Researcher: A tryptophan on a beta strand marks this site, on a pyrrolo-quinoline quinone repeat domain-containing protein from Chloroflexota. The binder is a nanobody, numbered sequentially along its chain rather than by an antibody scheme.

The target sequence is: MSGSVYIGSEDFTLRAFDSATGTPLWSYLTGGQVLGGPTATSSAVYFGSNDNNVYALDASTGANLWTVDRQRKWDTFGPENKRDYCR

The starting nanobody is: EVQLVESGGGLVQPGGSLRLSCAASGRTFSIKVMAWFRQAPGQEREFVAGILWRVGETLYADSVRGRFTNSRDNSKNTLYLQMNSLRAEDTAVYYCAAGSRGYVSRNSLPSDFDYWGQGTLVTVSS

How do they meet?

Modeller: All structures and outcomes here are computed, not measured. The binder's CDR3 pairs backbone to backbone with the target strand running from L25 through W26 to L29. CDR2 lies against the same stretch and reaches the target's D11, F12 and R15.

Researcher: In CDR2, is the L59->E variant predicted to bind more strongly or more weakly than the starting design?

Modeller: More weakly, and it has no reliable pose. The binder's L59 rests on the target's P24, L25 and W26. That nonpolar patch plausibly suits leucine better than a charged side chain, though the new contacts are unknown.

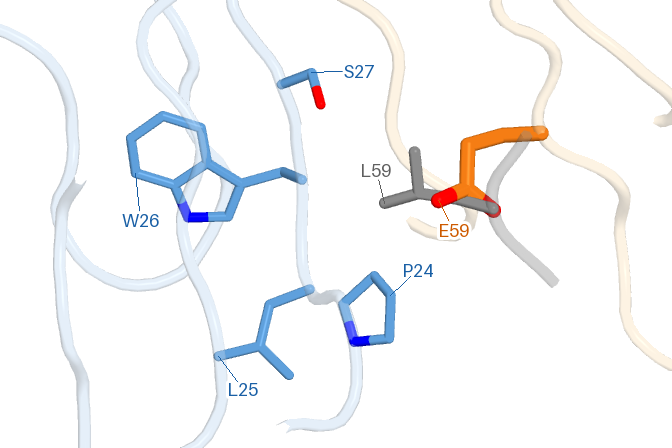
L59->E beside target P24, L25, W26 and S27, with the old side chain gray, the new one orange and target residues blue. The close-ups each come from a single predicted structure, whose polar contacts are dashed; some don't hold up in repeat predictions, and the text doesn't count them.

Researcher: Is predicted binding impaired by L52->A, also in CDR2?

Modeller: Yes, and again the placement is uncertain. Leucine lies against the target's S27, and alanine may be too short to fill that space. The starting design remains the parent sequence, the best so far.

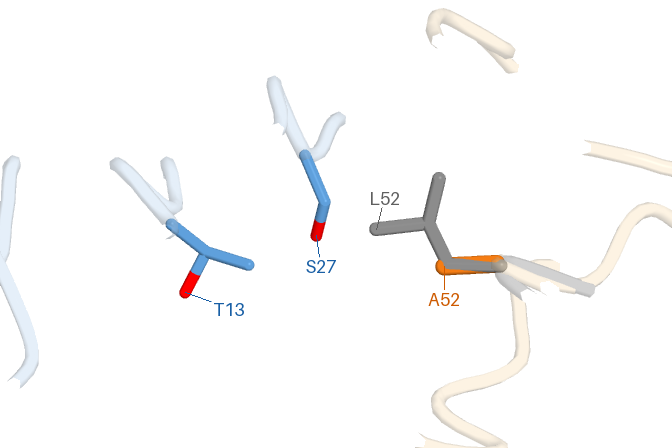
L52->A, laid onto the earlier design's pose, near target T13 and S27.

Researcher: Predict the consequence of G102->N, in CDR3, for target engagement.

Modeller: Probably much stronger engagement. Glycine offers only a backbone hydrogen bond to the target's L29. Asparagine keeps it and adds packing against Y28 and L29, which seems to outweigh the binder's Y103 losing its packing and hydrogen bond with target T61. This becomes the parent sequence.

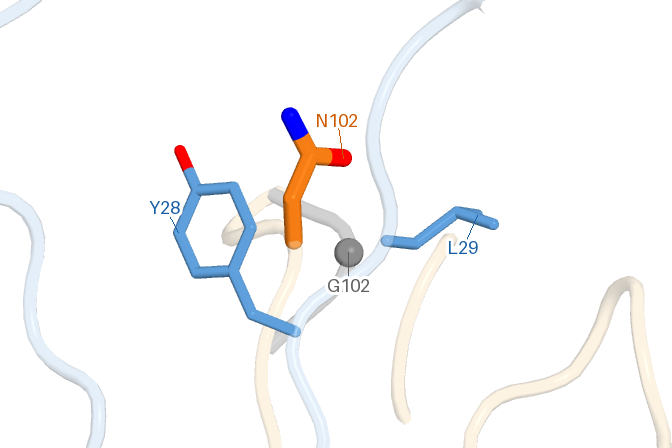
G102->N with target Y28 and L29.

Researcher: Against that parent sequence, is E57->P in CDR2 expected to be stronger or weaker?

Modeller: Weaker. Glutamate forms a salt bridge with the target's R15 and a hydrogen bond to S27. Proline still touches R15 but can make neither bond, which likely explains the drop. The binder's R54 also comes away from target F12 and L29.

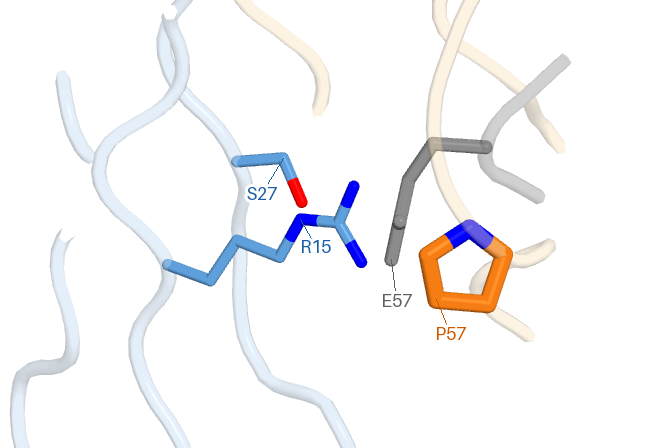
E57->P with target R15 and S27.

Researcher: Does N102->W impair modelled binding?

Modeller: Yes, severely. Tryptophan keeps the backbone bond to the target's L29 and touches Y28 and L29, just as asparagine does, so the contacts don't explain it. Perhaps the large ring fits poorly beside the paired strands.

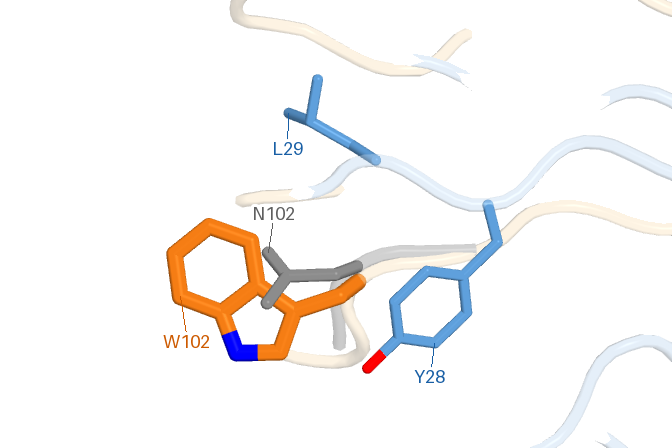
N102->W with target Y28 and L29.

Researcher: What do you predict for Y103->S, the next position in CDR3?

Modeller: Probably weaker engagement. Tyrosine spans the target's Y28 and the loop residues G62 and A63, whereas serine reaches only Y28. A ring can lie close against such small residues, and losing that cover is the likely cost.

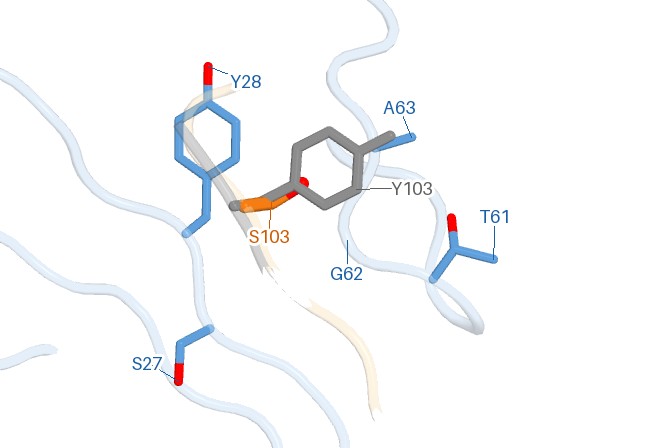
Y103->S with target S27, Y28, T61, G62 and A63.

Researcher: Is the Y103->H variant a stronger or weaker binder in the prediction?

Modeller: Neither, about on par with the parent sequence. Histidine preserves the contacts with the target's Y28, G62 and A63. Together with serine, that suggests a flat ring matters more than tyrosine's hydroxyl. With no gain, tyrosine stays.

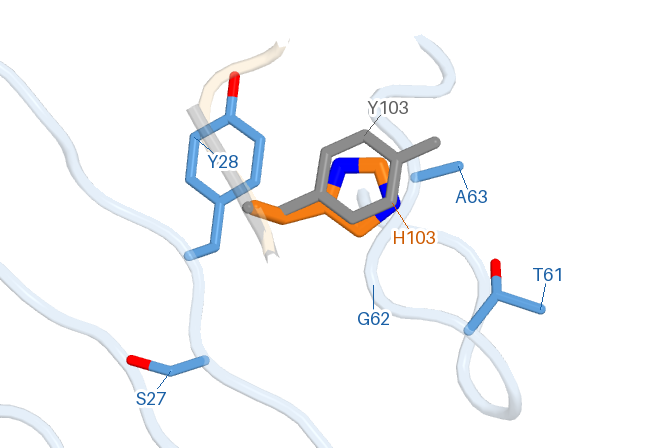
Y103->H with target S27, Y28, T61, G62 and A63.

Researcher: Back in CDR2, is computed binding impaired by R54->L?

Modeller: No, it's preserved. Arginine lies against the target's F12 and L29, while leucine keeps only L29. Apparently neither the positive charge nor the F12 contact contributes much. The parent sequence keeps arginine.

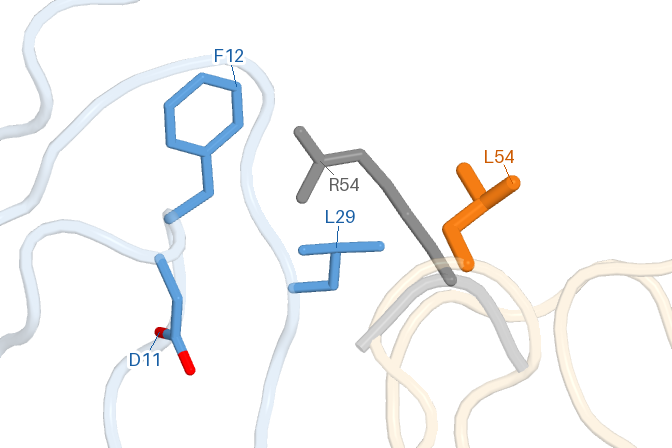
R54->L with target D11, F12 and L29.

Researcher: Predict what E57->D does to engagement.

Modeller: It probably strengthens it. Aspartate retains the salt bridge to the target's R15 and the hydrogen bond to S27, and now packs against S27 too. The binder's L59 also regains a contact with target L25. A side chain one carbon shorter may hold the same charge in a snugger fit. This substitution is carried forward.

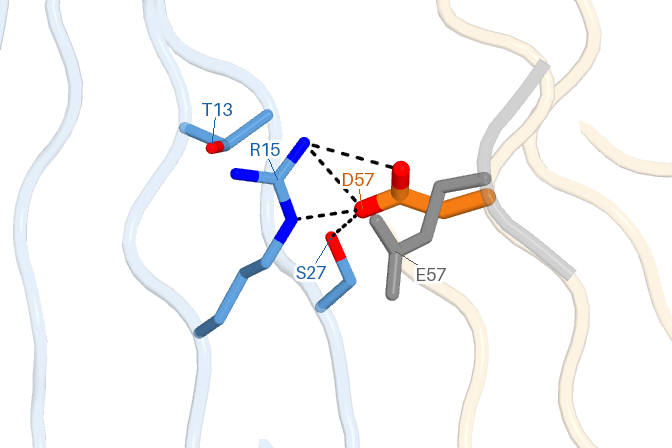
E57->D with target T13, R15 and S27.

Researcher: Is D57->N expected to be stronger or weaker than this updated parent sequence?

Modeller: Weaker. Asparagine is nearly the same shape and still hydrogen-bonds to the target's S27, but it loses the R15 salt bridge and the packing on S27. Nearby, the binder's V55 picks up target D11 and L29 as R54 leaves L29. The comparison points to the negative charge as the valuable feature.

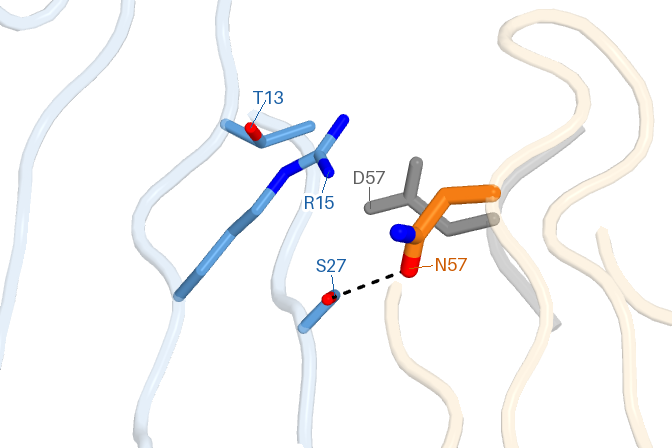
D57->N with target T13, R15 and S27.

Researcher: Does predicted binding suffer with N102->M?

Modeller: Yes, it's impaired. In the current parent sequence, asparagine's only clear contact is its backbone bond to the target's L29. Methionine keeps that and adds packing on L29, so the contacts don't account for the loss. As with tryptophan, a larger, greasier side chain seems unwelcome.

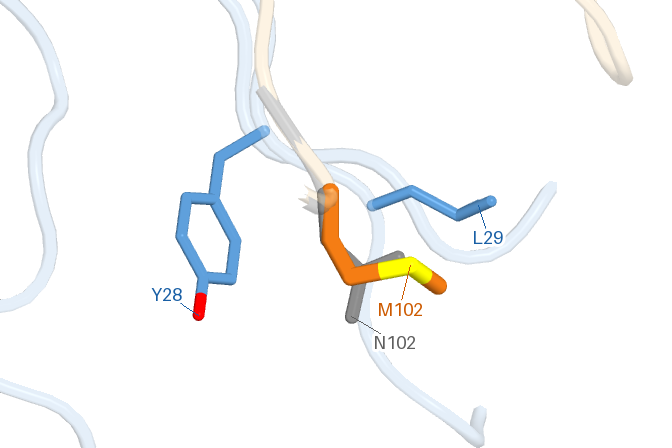
N102->M with target Y28 and L29.

Researcher: What is the predicted consequence of S105->N, further along CDR3?

Modeller: Probably stronger engagement. Serine simply touches the target's T61. Asparagine packs against W26 and hydrogen-bonds to the backbone of T61, tying the strand and loop together. That appears to outweigh the loss of the backbone bond between the binder's R106 and target L25. N105 joins the parent sequence.

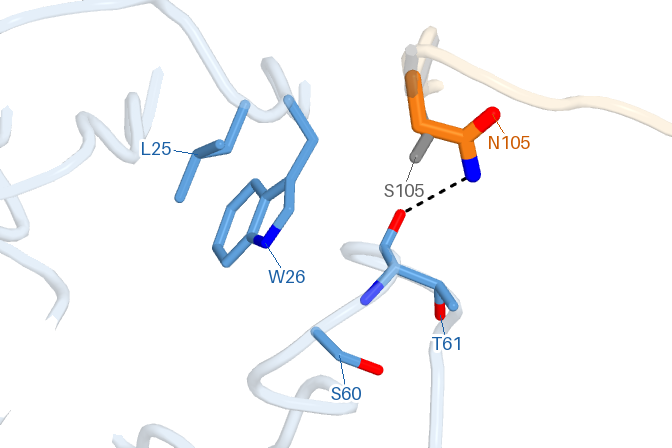
S105->N with target L25, W26, S60 and T61.

Researcher: In this round, is D57->G predicted to be stronger or weaker?

Modeller: Much weaker. Glycine only grazes the target's R15, and the salt bridge and S27 contacts are gone. The binder's R54 and V55 also lose target L29 and T13, respectively. Its G56 gains a backbone hydrogen bond to R15, R106 regains its bond to L25 and N105 settles against T61, but these evidently cannot replace the carboxylate.

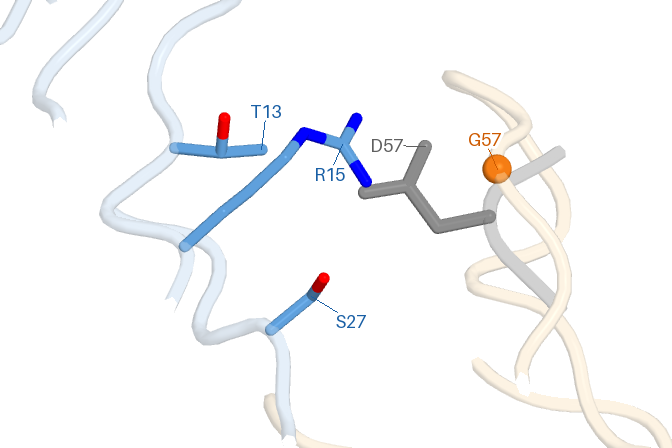
D57->G with target T13, R15 and S27.

Researcher: Is modelled binding impaired by the reversion N102->G?

Modeller: Yes. The backbone bond to the target's L29 survives, but the packing on Y28, which asparagine shows again in this parent sequence, disappears. Glycine may also leave the loop more flexible. So asparagine is still favored with D57 and N105 in place.

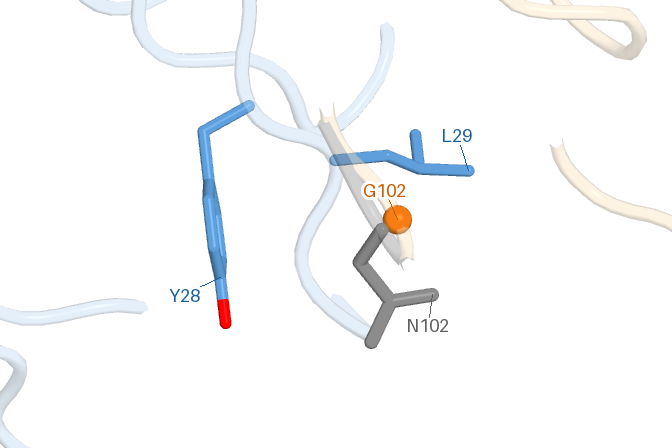
N102->G with target Y28 and L29.

Researcher: Predict the effect of L52->N on engagement.

Modeller: Probably weaker. Leucine now sits against both S27 and L29 of the target, and asparagine scarcely reaches either. With the alanine result, this suggests the position needs nonpolar bulk to fill the space over the strand.

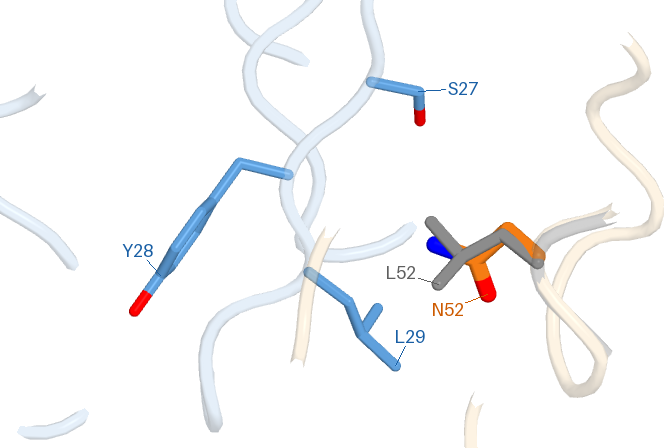
L52->N with target S27, Y28 and L29.

Researcher: Should the V104->N variant, in CDR3, be a stronger or weaker binder?

Modeller: Far weaker, by the prediction. Both residues make the backbone bond to the target's S27. Elsewhere, the binder's L52 loses target L29 and D57 stops packing on S27, although N105 gains packing on T61 and R106 bonds to L25 again. Valine favors a strand conformation and may also brace CDR2, which would explain why its replacement is felt there.

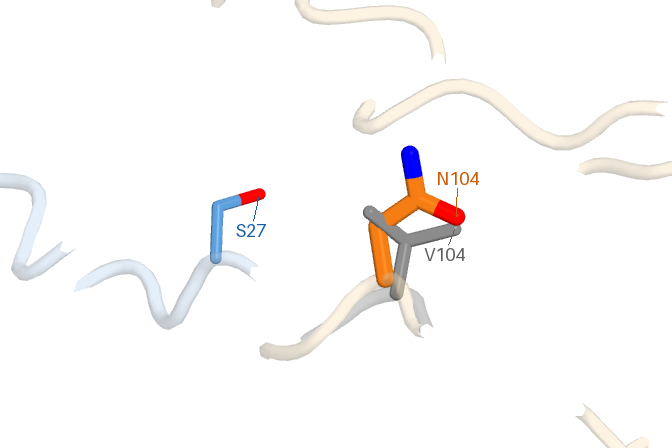
V104->N with target S27.

Researcher: Is binding expected to be impaired by N105->L?

Modeller: Yes, heavily. Leucine packs against the target's W26 and T61, and the bond from the binder's R106 to L25 returns. But leucine's side chain cannot hydrogen-bond to the T61 backbone. Serine lacks that bond too, so it is the likeliest source of asparagine's advantage.

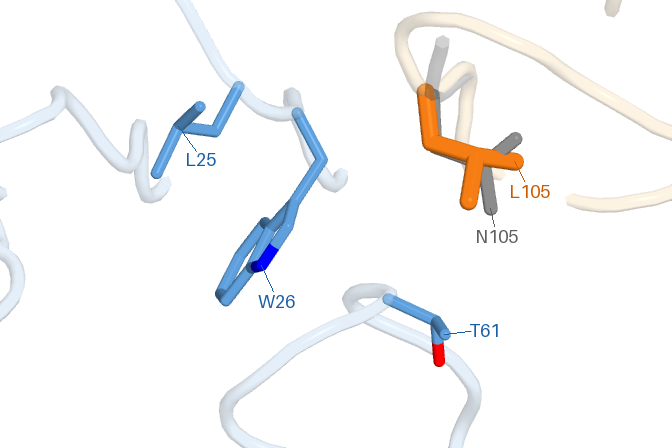
N105->L with target L25, W26 and T61.

Researcher: And your prediction for N102->D?

Modeller: Probably no change in engagement. Aspartate keeps the packing on the target's Y28 and the backbone bond to L29. Compact, polar shape seems to matter more here than charge. The parent sequence is unchanged.

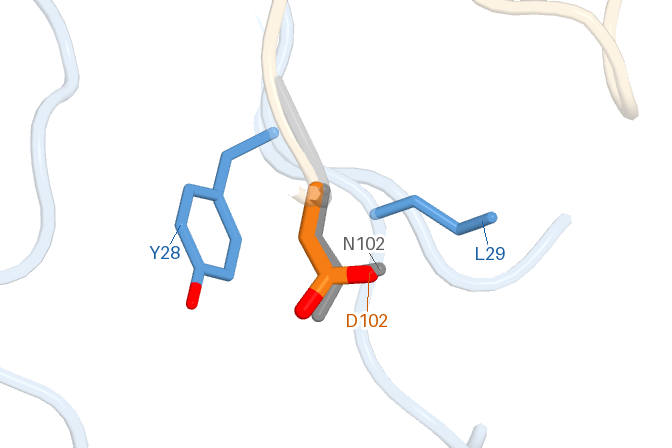
N102->D with target Y28 and L29.

Researcher: Which design comes out best overall?

Modeller: The one carrying E57->D/G102->N/S105->N. It is predicted to bind far better than the starting nanobody, with a confidently modelled interface that also places the binder's framework residue R65 against target T23.

Its sequence is: EVQLVESGGGLVQPGGSLRLSCAASGRTFSIKVMAWFRQAPGQEREFVAGILWRVGDTLYADSVRGRFTNSRDNSKNTLYLQMNSLRAEDTAVYYCAAGSRNYVNRNSLPSDFDYWGQGTLVTVSS

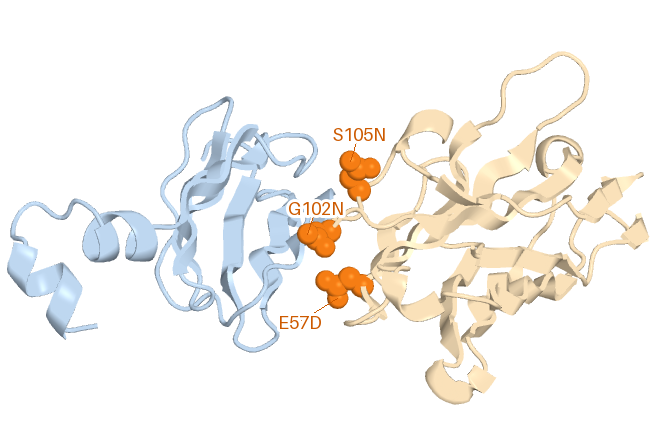
The whole final complex, with the target pale blue, the binder pale orange and the side chains that differ from the start as orange spheres.

Researcher: What does this target want from a binder?

Modeller: The predictions favor a CDR3 that pairs with the target's strand, through backbone bonds from binder positions 102 and 104 to L29 and S27. Those bonds persist even in poor variants, so the side chains matter too. Position 102 does best with a compact polar residue, asparagine or aspartate. Position 103 wants a ring, tyrosine or histidine, across the target's Y28, G62 and A63. Valine suits 104, and asparagine at 105 can lie against target W26 while bonding to the T61 backbone.

In CDR2, they favor a short acidic side chain at 57, facing the target's R15 and S27, with leucines at 52 and 59 covering the strand. Position 54 accepts leucine as readily as arginine.

They argue against removing the charge at 57, putting one at 59, or making 52 small or polar. In CDR3, they disfavor glycine or bulky nonpolar residues at 102, losing the ring at 103, asparagine at 104, and trading the hydrogen bond at 105 for nonpolar packing.